# Editing a nanobody against a DUF4325 domain-containing protein

The target, a DUF4325 domain-containing protein from Alphaproteobacteria: MTEISIARDFSRTPGGRFRRHGPFSGEDFRERHLEGALVAALKSGEPIVIQFDGVAGLPSSFLEEAFGGLVRRHPNESVVRLLQFSATERALLPYVALAKQYVQEAAVSA

The starting nanobody, numbered sequentially along its chain: QVQLQESGGGLVQAGGSLRLSCAASGHTSSLDSMGWFRQAPGKEREFVGAINWDNGYTSYADSVKDRFTISRDNAKNTVYLEMNNLKPEDTAVYYCAAADVSTYKGSDRDFYGYWGQGTQVTVSS

All structures and binding effects here come from computation, not measurement.

## CDR1 and CDR3

The first candidate combines D32N in CDR1 with V101I, G106F and F111L in CDR3, and predicted affinity decreases sharply. No reliable binding pose emerges, so only the starting contacts offer clues. Binder Asp32 forms a salt bridge with target Arg12 that neutral asparagine cannot make, though any of these edits could contribute.

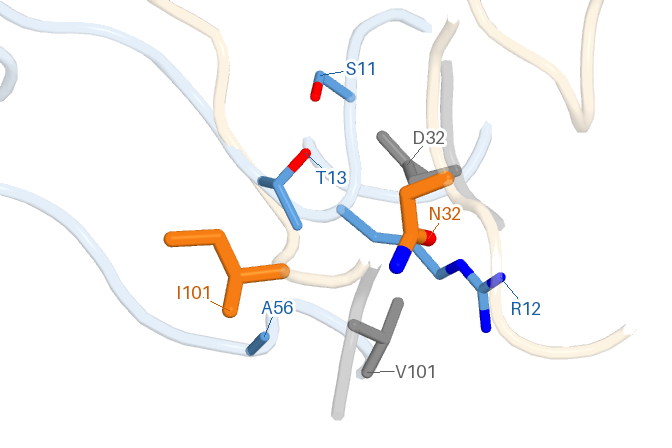
D32N and V101I overlaid on the earlier pose near target Arg12 and Thr13, with old side chains gray, new ones orange and target residues blue. Throughout, dashed lines are the polar contacts of just the one model drawn; only those that persist from model to model count as bonds in the text.

With A99L and Y112F in CDR3, predicted affinity increases greatly. The binder's Leu99 rests against target Thr13, which alanine only grazed, while its Phe112 keeps the contact with target Pro23 without a hydroxyl. Binder Ser59 and Phe111 also gain contact with target Phe24. A snugger nonpolar fit may explain the gain, although neither edit is tested alone. Both carry forward as the parent sequence.

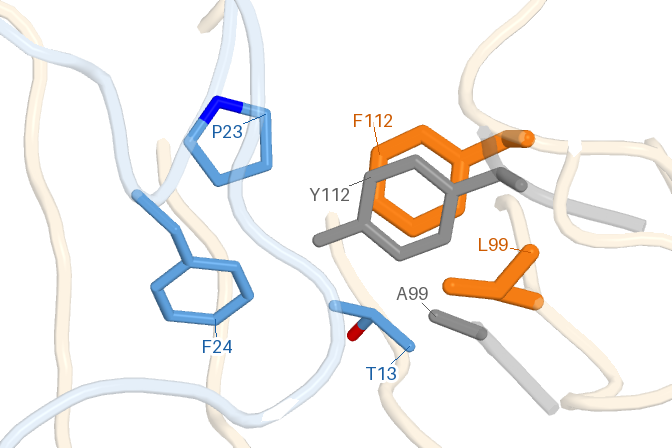
Y112F and A99L with target Thr13, Pro23 and Phe24.

Next come V101I, G106F, D110E and F111L, all in CDR3. Predicted affinity decreases. On the binder, Ile101 shifts from target Arg12 to Thr13 and Ala56, Phe106 meets target Gly57, and Glu110 stays clear of the interface. Leucine at 111 loses target Phe24, suggesting that an aromatic ring serves this position better.

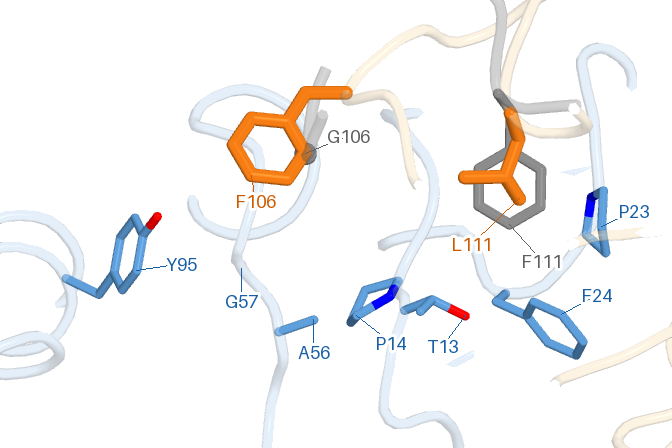
F111L and G106F with target Pro23, Phe24 and Gly57.

The CDR3 set G106Y, D108R, F111Y and G113D leaves predicted affinity essentially unchanged. The binder's Tyr111 adds hydrogen bonds to target Thr13, and its Tyr106 lies against target Leu58 and Pro59. However, arginine at 108 gives up aspartate's hydrogen bond to target Ser61, and binder Asp113 makes no lasting contact. Gains and losses may cancel, and the parent sequence stays.

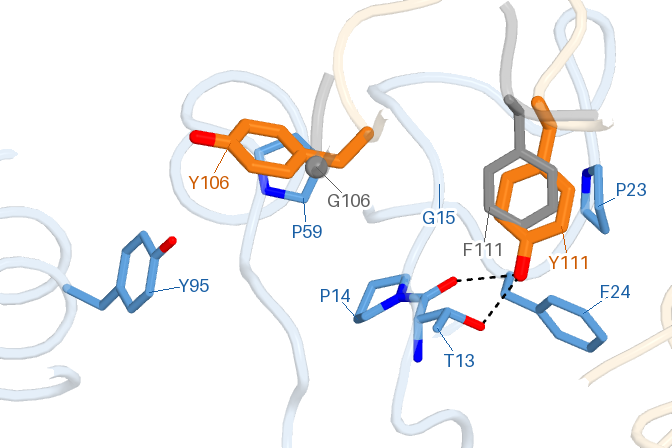
F111Y and G106Y with target Thr13, Phe24 and Pro59.

## CDR2 beside the target's Arg8–Arg12 stretch

N55S on its own decreases predicted affinity. The binder's Asn55 hydrogen-bonds to the backbone of target Phe10. Serine is also polar, but it holds no contact here, probably because it is too short to reach.

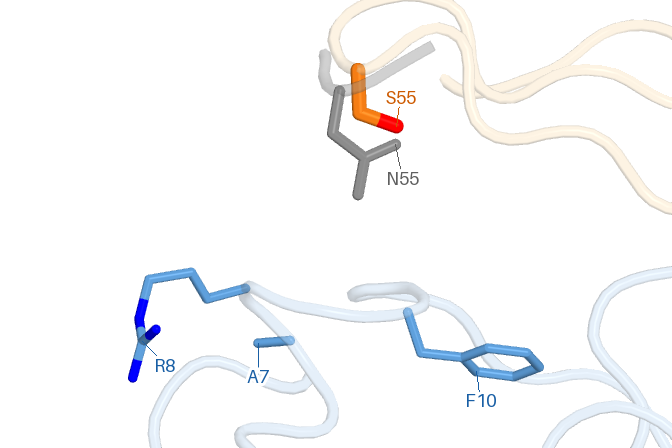
N55S with target Ala7, Arg8 and Phe10.

Pairing N52Y in CDR2 with G106F in CDR3 brings a large decrease in predicted affinity. Tyrosine at 52 keeps asparagine's contact with target Phe24 and adds hydrogen bonds to target Arg12, while binder Phe106 reaches target Gly57 and Pro59. Binder Tyr57 loses a hydrogen bond to target His33, but the contacts hardly explain so large a drop.

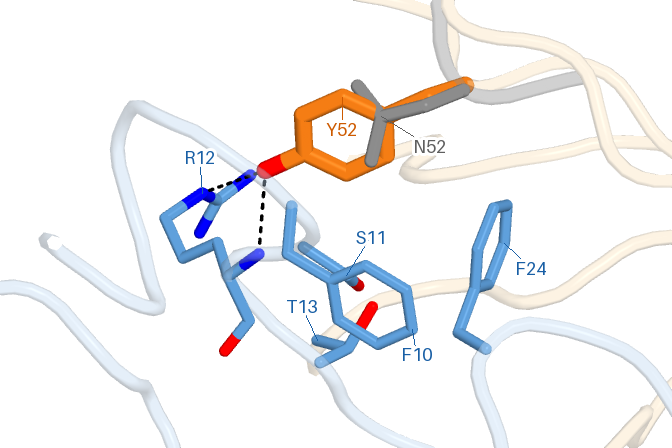
N52Y with target Arg12 and Phe24.

For N55W with the CDR3 edit F112V, predicted affinity decreases steeply. Tryptophan leans on target Arg8 but forfeits the hydrogen bond to the target's Phe10 backbone, as serine did. Valine loses target Pro23, and neighboring binder Phe111 lets go of target Phe24. New hydrogen bonds from CDR1 apparently cannot compensate.

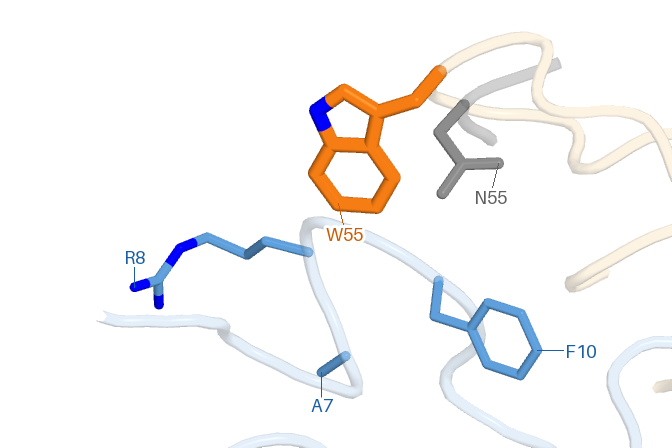
N55W with target Arg8 and Phe10.

## CDR3 around target Thr13

This candidate carries V101I, S107R, D108N and F111Y, and predicted affinity increases. The binder's Tyr111 retains the ring contacts with target Gly15, Pro23 and Phe24 and hydrogen-bonds to both the side chain and backbone of target Thr13. Binder Ile101 stays against target Arg12, while binder Arg107 and Asn108 only skim the surface, the latter without the former bond to target Ser61.

Tyrosine's hydroxyl is a plausible contributor, but the same bonds brought no net gain alongside different edits earlier, so credit belongs to the set. All four join the parent sequence.

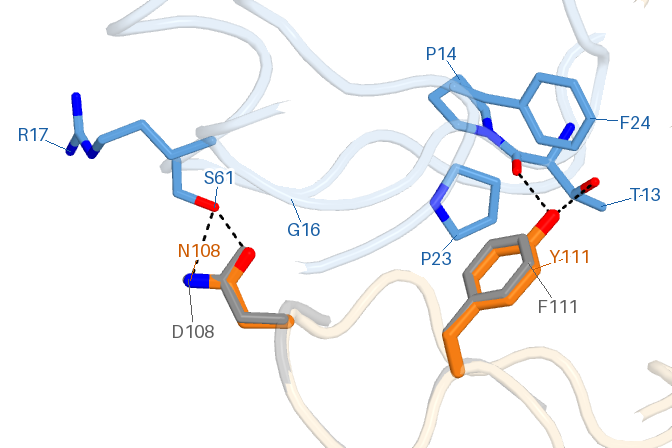
F111Y and D108N with target Thr13, Gly16, Phe24 and Ser61.

Y104H alone causes a large decrease in predicted affinity. Binder Tyr104 spans target Thr13, Ala56 and Gly57 and hydrogen-bonds to the backbone of target Pro14. Histidine keeps only the Thr13 contact, so its smaller ring seems unable to bridge these two target loops.

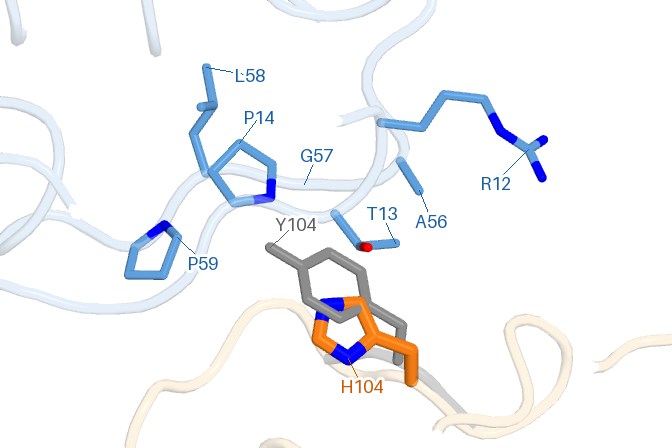
Y104H with target Thr13, Pro14, Ala56 and Gly57.

## CDR2 around target Pro23 and Phe24

With A50I, predicted affinity decreases drastically, and no dependable pose is found. In the parent sequence, the methyl group of Ala50 sits against target Pro23 and Phe24. There is probably too little room for branched isoleucine.

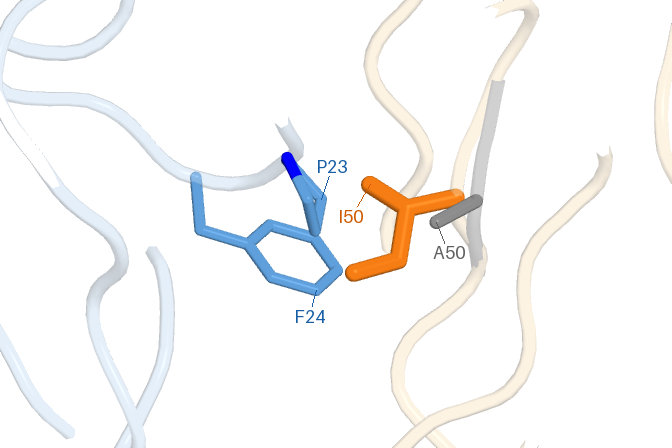
A50I overlaid on the earlier pose, with target Pro23 and Phe24.

The single edit W53L increases predicted affinity. Neither tryptophan nor leucine holds a contact with the target, although binder Ile101 now also touches target Thr13. The effect may be indirect, and the contacts leave it largely unexplained. Leu53 enters the parent sequence.

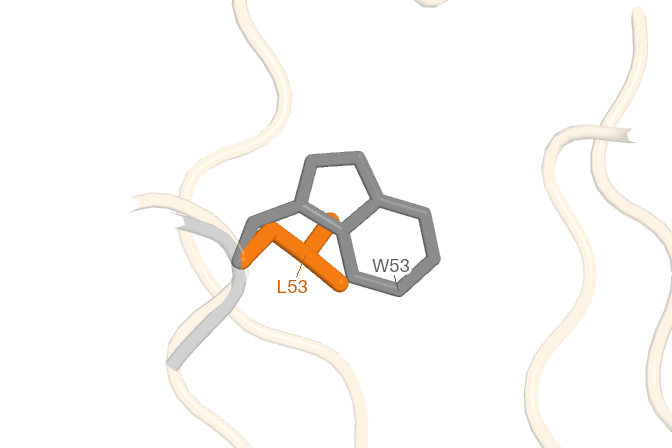
W53L, with no target residue close enough to draw.

Together, I51W, D54N, Y57R and S59E decrease predicted affinity heavily. Binder Tyr57 nestles among target Asp9, Phe10, Phe24, Arg32 and His33; arginine keeps only Asp9 and brings positive charge close to Arg32. Glutamate at 59 gains a salt bridge to target Arg19 but sits near the negative target Asp28, serine's former hydrogen-bond partner. Lost packing and charge repulsion likely both matter. Binder Trp51 makes no lasting contact, and binder Asn54 rests against target Arg12.

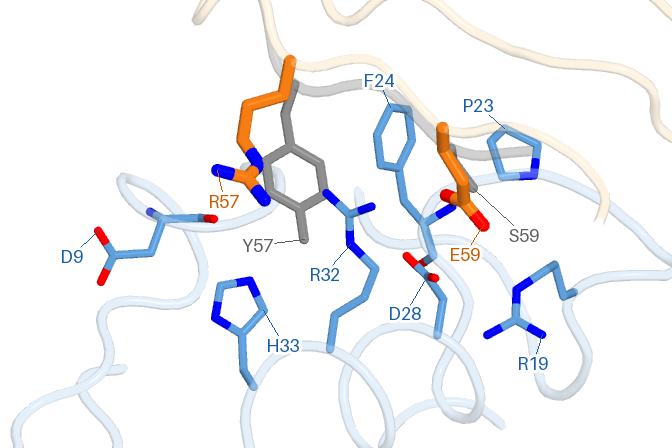
Y57R and S59E with target Arg19, Asp28 and Arg32.

When D32Y in CDR1 accompanies A50Y, N52E and Y57W, predicted affinity again decreases greatly. The nanobody shifts, and its framework gains contacts with target Arg20 and Gly22. Binder Tyr32 lacks the salt bridge to target Arg12, binder Glu52 loses the hydrogen bond to target Ser11, and binder Trp57 retains only target Phe24. Tyrosine at 50 still touches target Pro23 and Phe24, but its bulk may help force the shift.

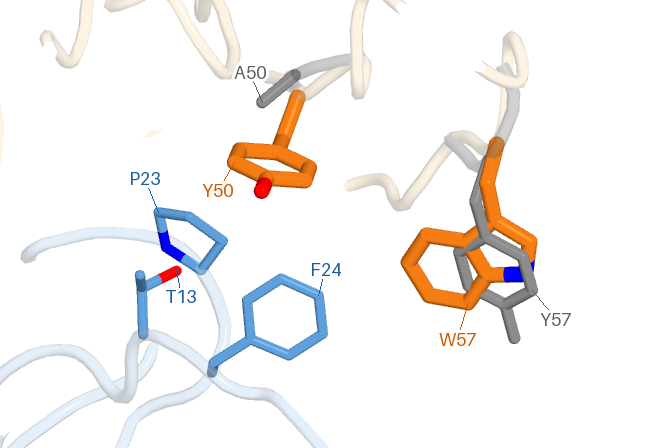
Y57W and A50Y with target Pro23 and Phe24, the old binder overlaid on the new pose.

## Across CDR2 and CDR3

Combining I51V in CDR2 with Y111V in CDR3 produces a steep decrease in predicted affinity. Binder position 51 only brushes target Phe24, before and after. Valine at 111 is the likelier cause, since it abandons the hydrogen bonds to target Thr13 and the ring's packing against target Gly15, Pro23 and Phe24.

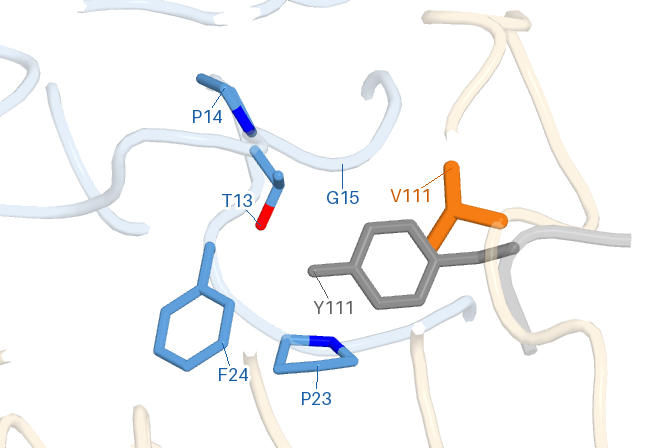
Y111V with target Thr13, Pro23 and Phe24.

After the CDR3 edits R109E and G113D, predicted affinity holds about steady. Neither position engages the target before or after, which may be why the added negative charge is tolerated. New polar contacts elsewhere, including a salt bridge from binder Asp54 to target Arg12, bring no clear benefit, and the edits are not kept.

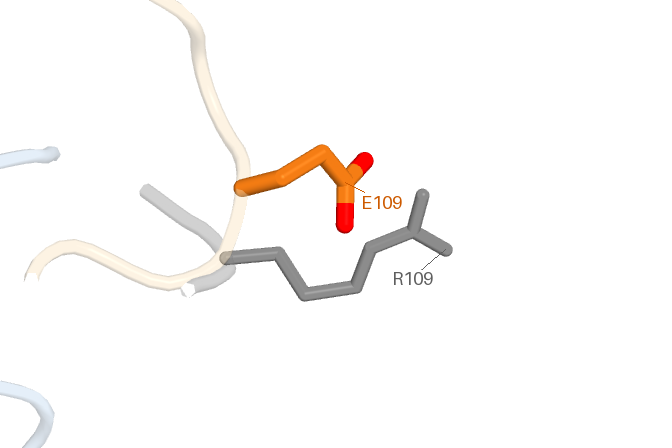
R109E, with no target residue close enough to draw.

I51F, T58Y and S59M in CDR2, plus Y111W in CDR3, decrease predicted affinity by a wide margin. Binder Phe51 stays peripheral, but the backbone hydrogen bond from position 58 to target Arg32 disappears. Methionine keeps serine's packing without its hydrogen bonds to target Phe24 and Asp28. Tryptophan lies toward target His21 and Gly22, leaving Thr13 and Phe24. Extra bulk seems a poor substitute for well-placed polar groups.

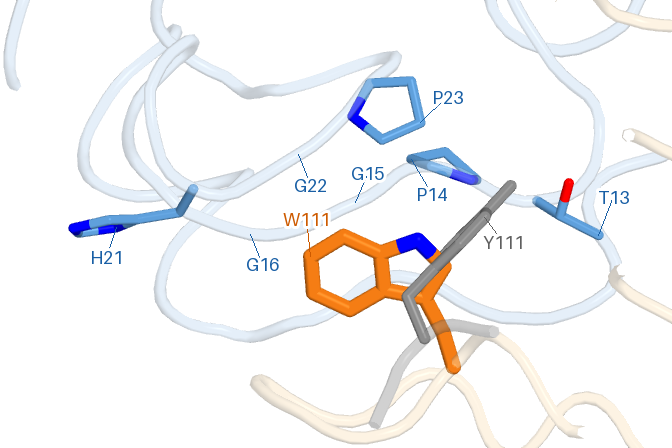
Y111W with target Thr13, His21, Gly22 and Pro23.

A candidate with Y57D and S59N in CDR2 and Y104D and F112L in CDR3 shows a severe decrease in predicted affinity. It yields no trustworthy pose. Its edits strip away three aromatic rings that lie against the target in the parent sequence, a plausible cause, though their separate effects are unknown.

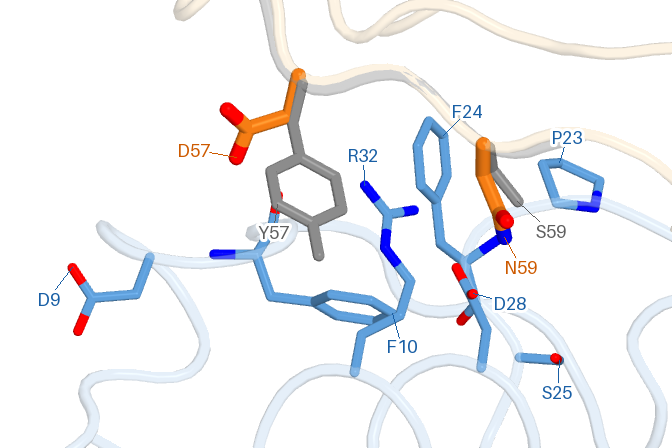
Y57D and S59N overlaid on the earlier pose, with target Phe24, Asp28 and Arg32.

## What this target wants

The best design carries W53L, A99L, V101I, S107R, D108N, Y111 in place of phenylalanine (F111Y) and Y112F. Its interface is modelled with confidence, and its predicted affinity is far above the start's.

Its sequence: QVQLQESGGGLVQAGGSLRLSCAASGHTSSLDSMGWFRQAPGKEREFVGAINLDNGYTSYADSVKDRFTISRDNAKNTVYLEMNNLKPEDTAVYYCAALDISTYKGRNRDYFGYWGQGTQVTVSS

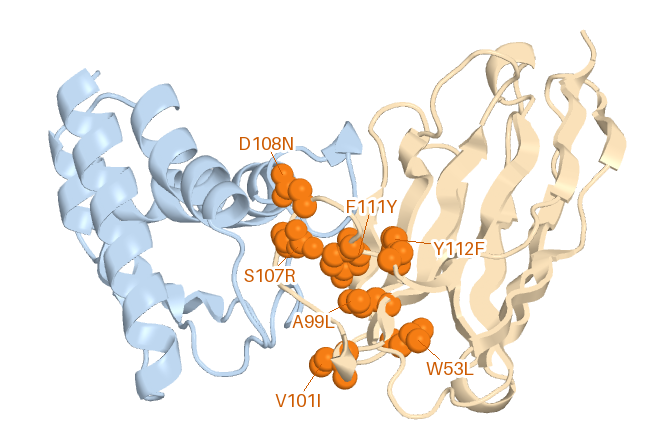
The final complex, with the target pale blue, the binder pale orange and side chains that differ from the start as orange spheres.

The predictions favor a close nonpolar fit around target Pro23 and Phe24, with a small alanine at binder position 50 and aromatic rings at 47, 111 and 112. Around target Arg12 and Thr13, they favor aspartate at 32 and aliphatic side chains at 99 and 101. Tyrosines at binder positions 57, 104 and 111 combine packing with hydrogen bonds, to target Arg32 and His33, the Pro14 backbone and Thr13, respectively.

Binder Asn52, Asn55 and Ser59 supply compact polar links to target Ser11, the Arg8 and Phe10 backbone, and Asp28. Leucine is preferred over tryptophan at 53, for unclear reasons. Single edits make the case for binder Ala50, Leu53, Asn55 and Tyr104; the rest is inferred from contacts and combined edits.

The predictions argue against bulk at binder position 50, smaller side chains at 104, 111 or 112, like charges beside target Asp28 or Arg32, and trading established hydrogen bonds for size alone.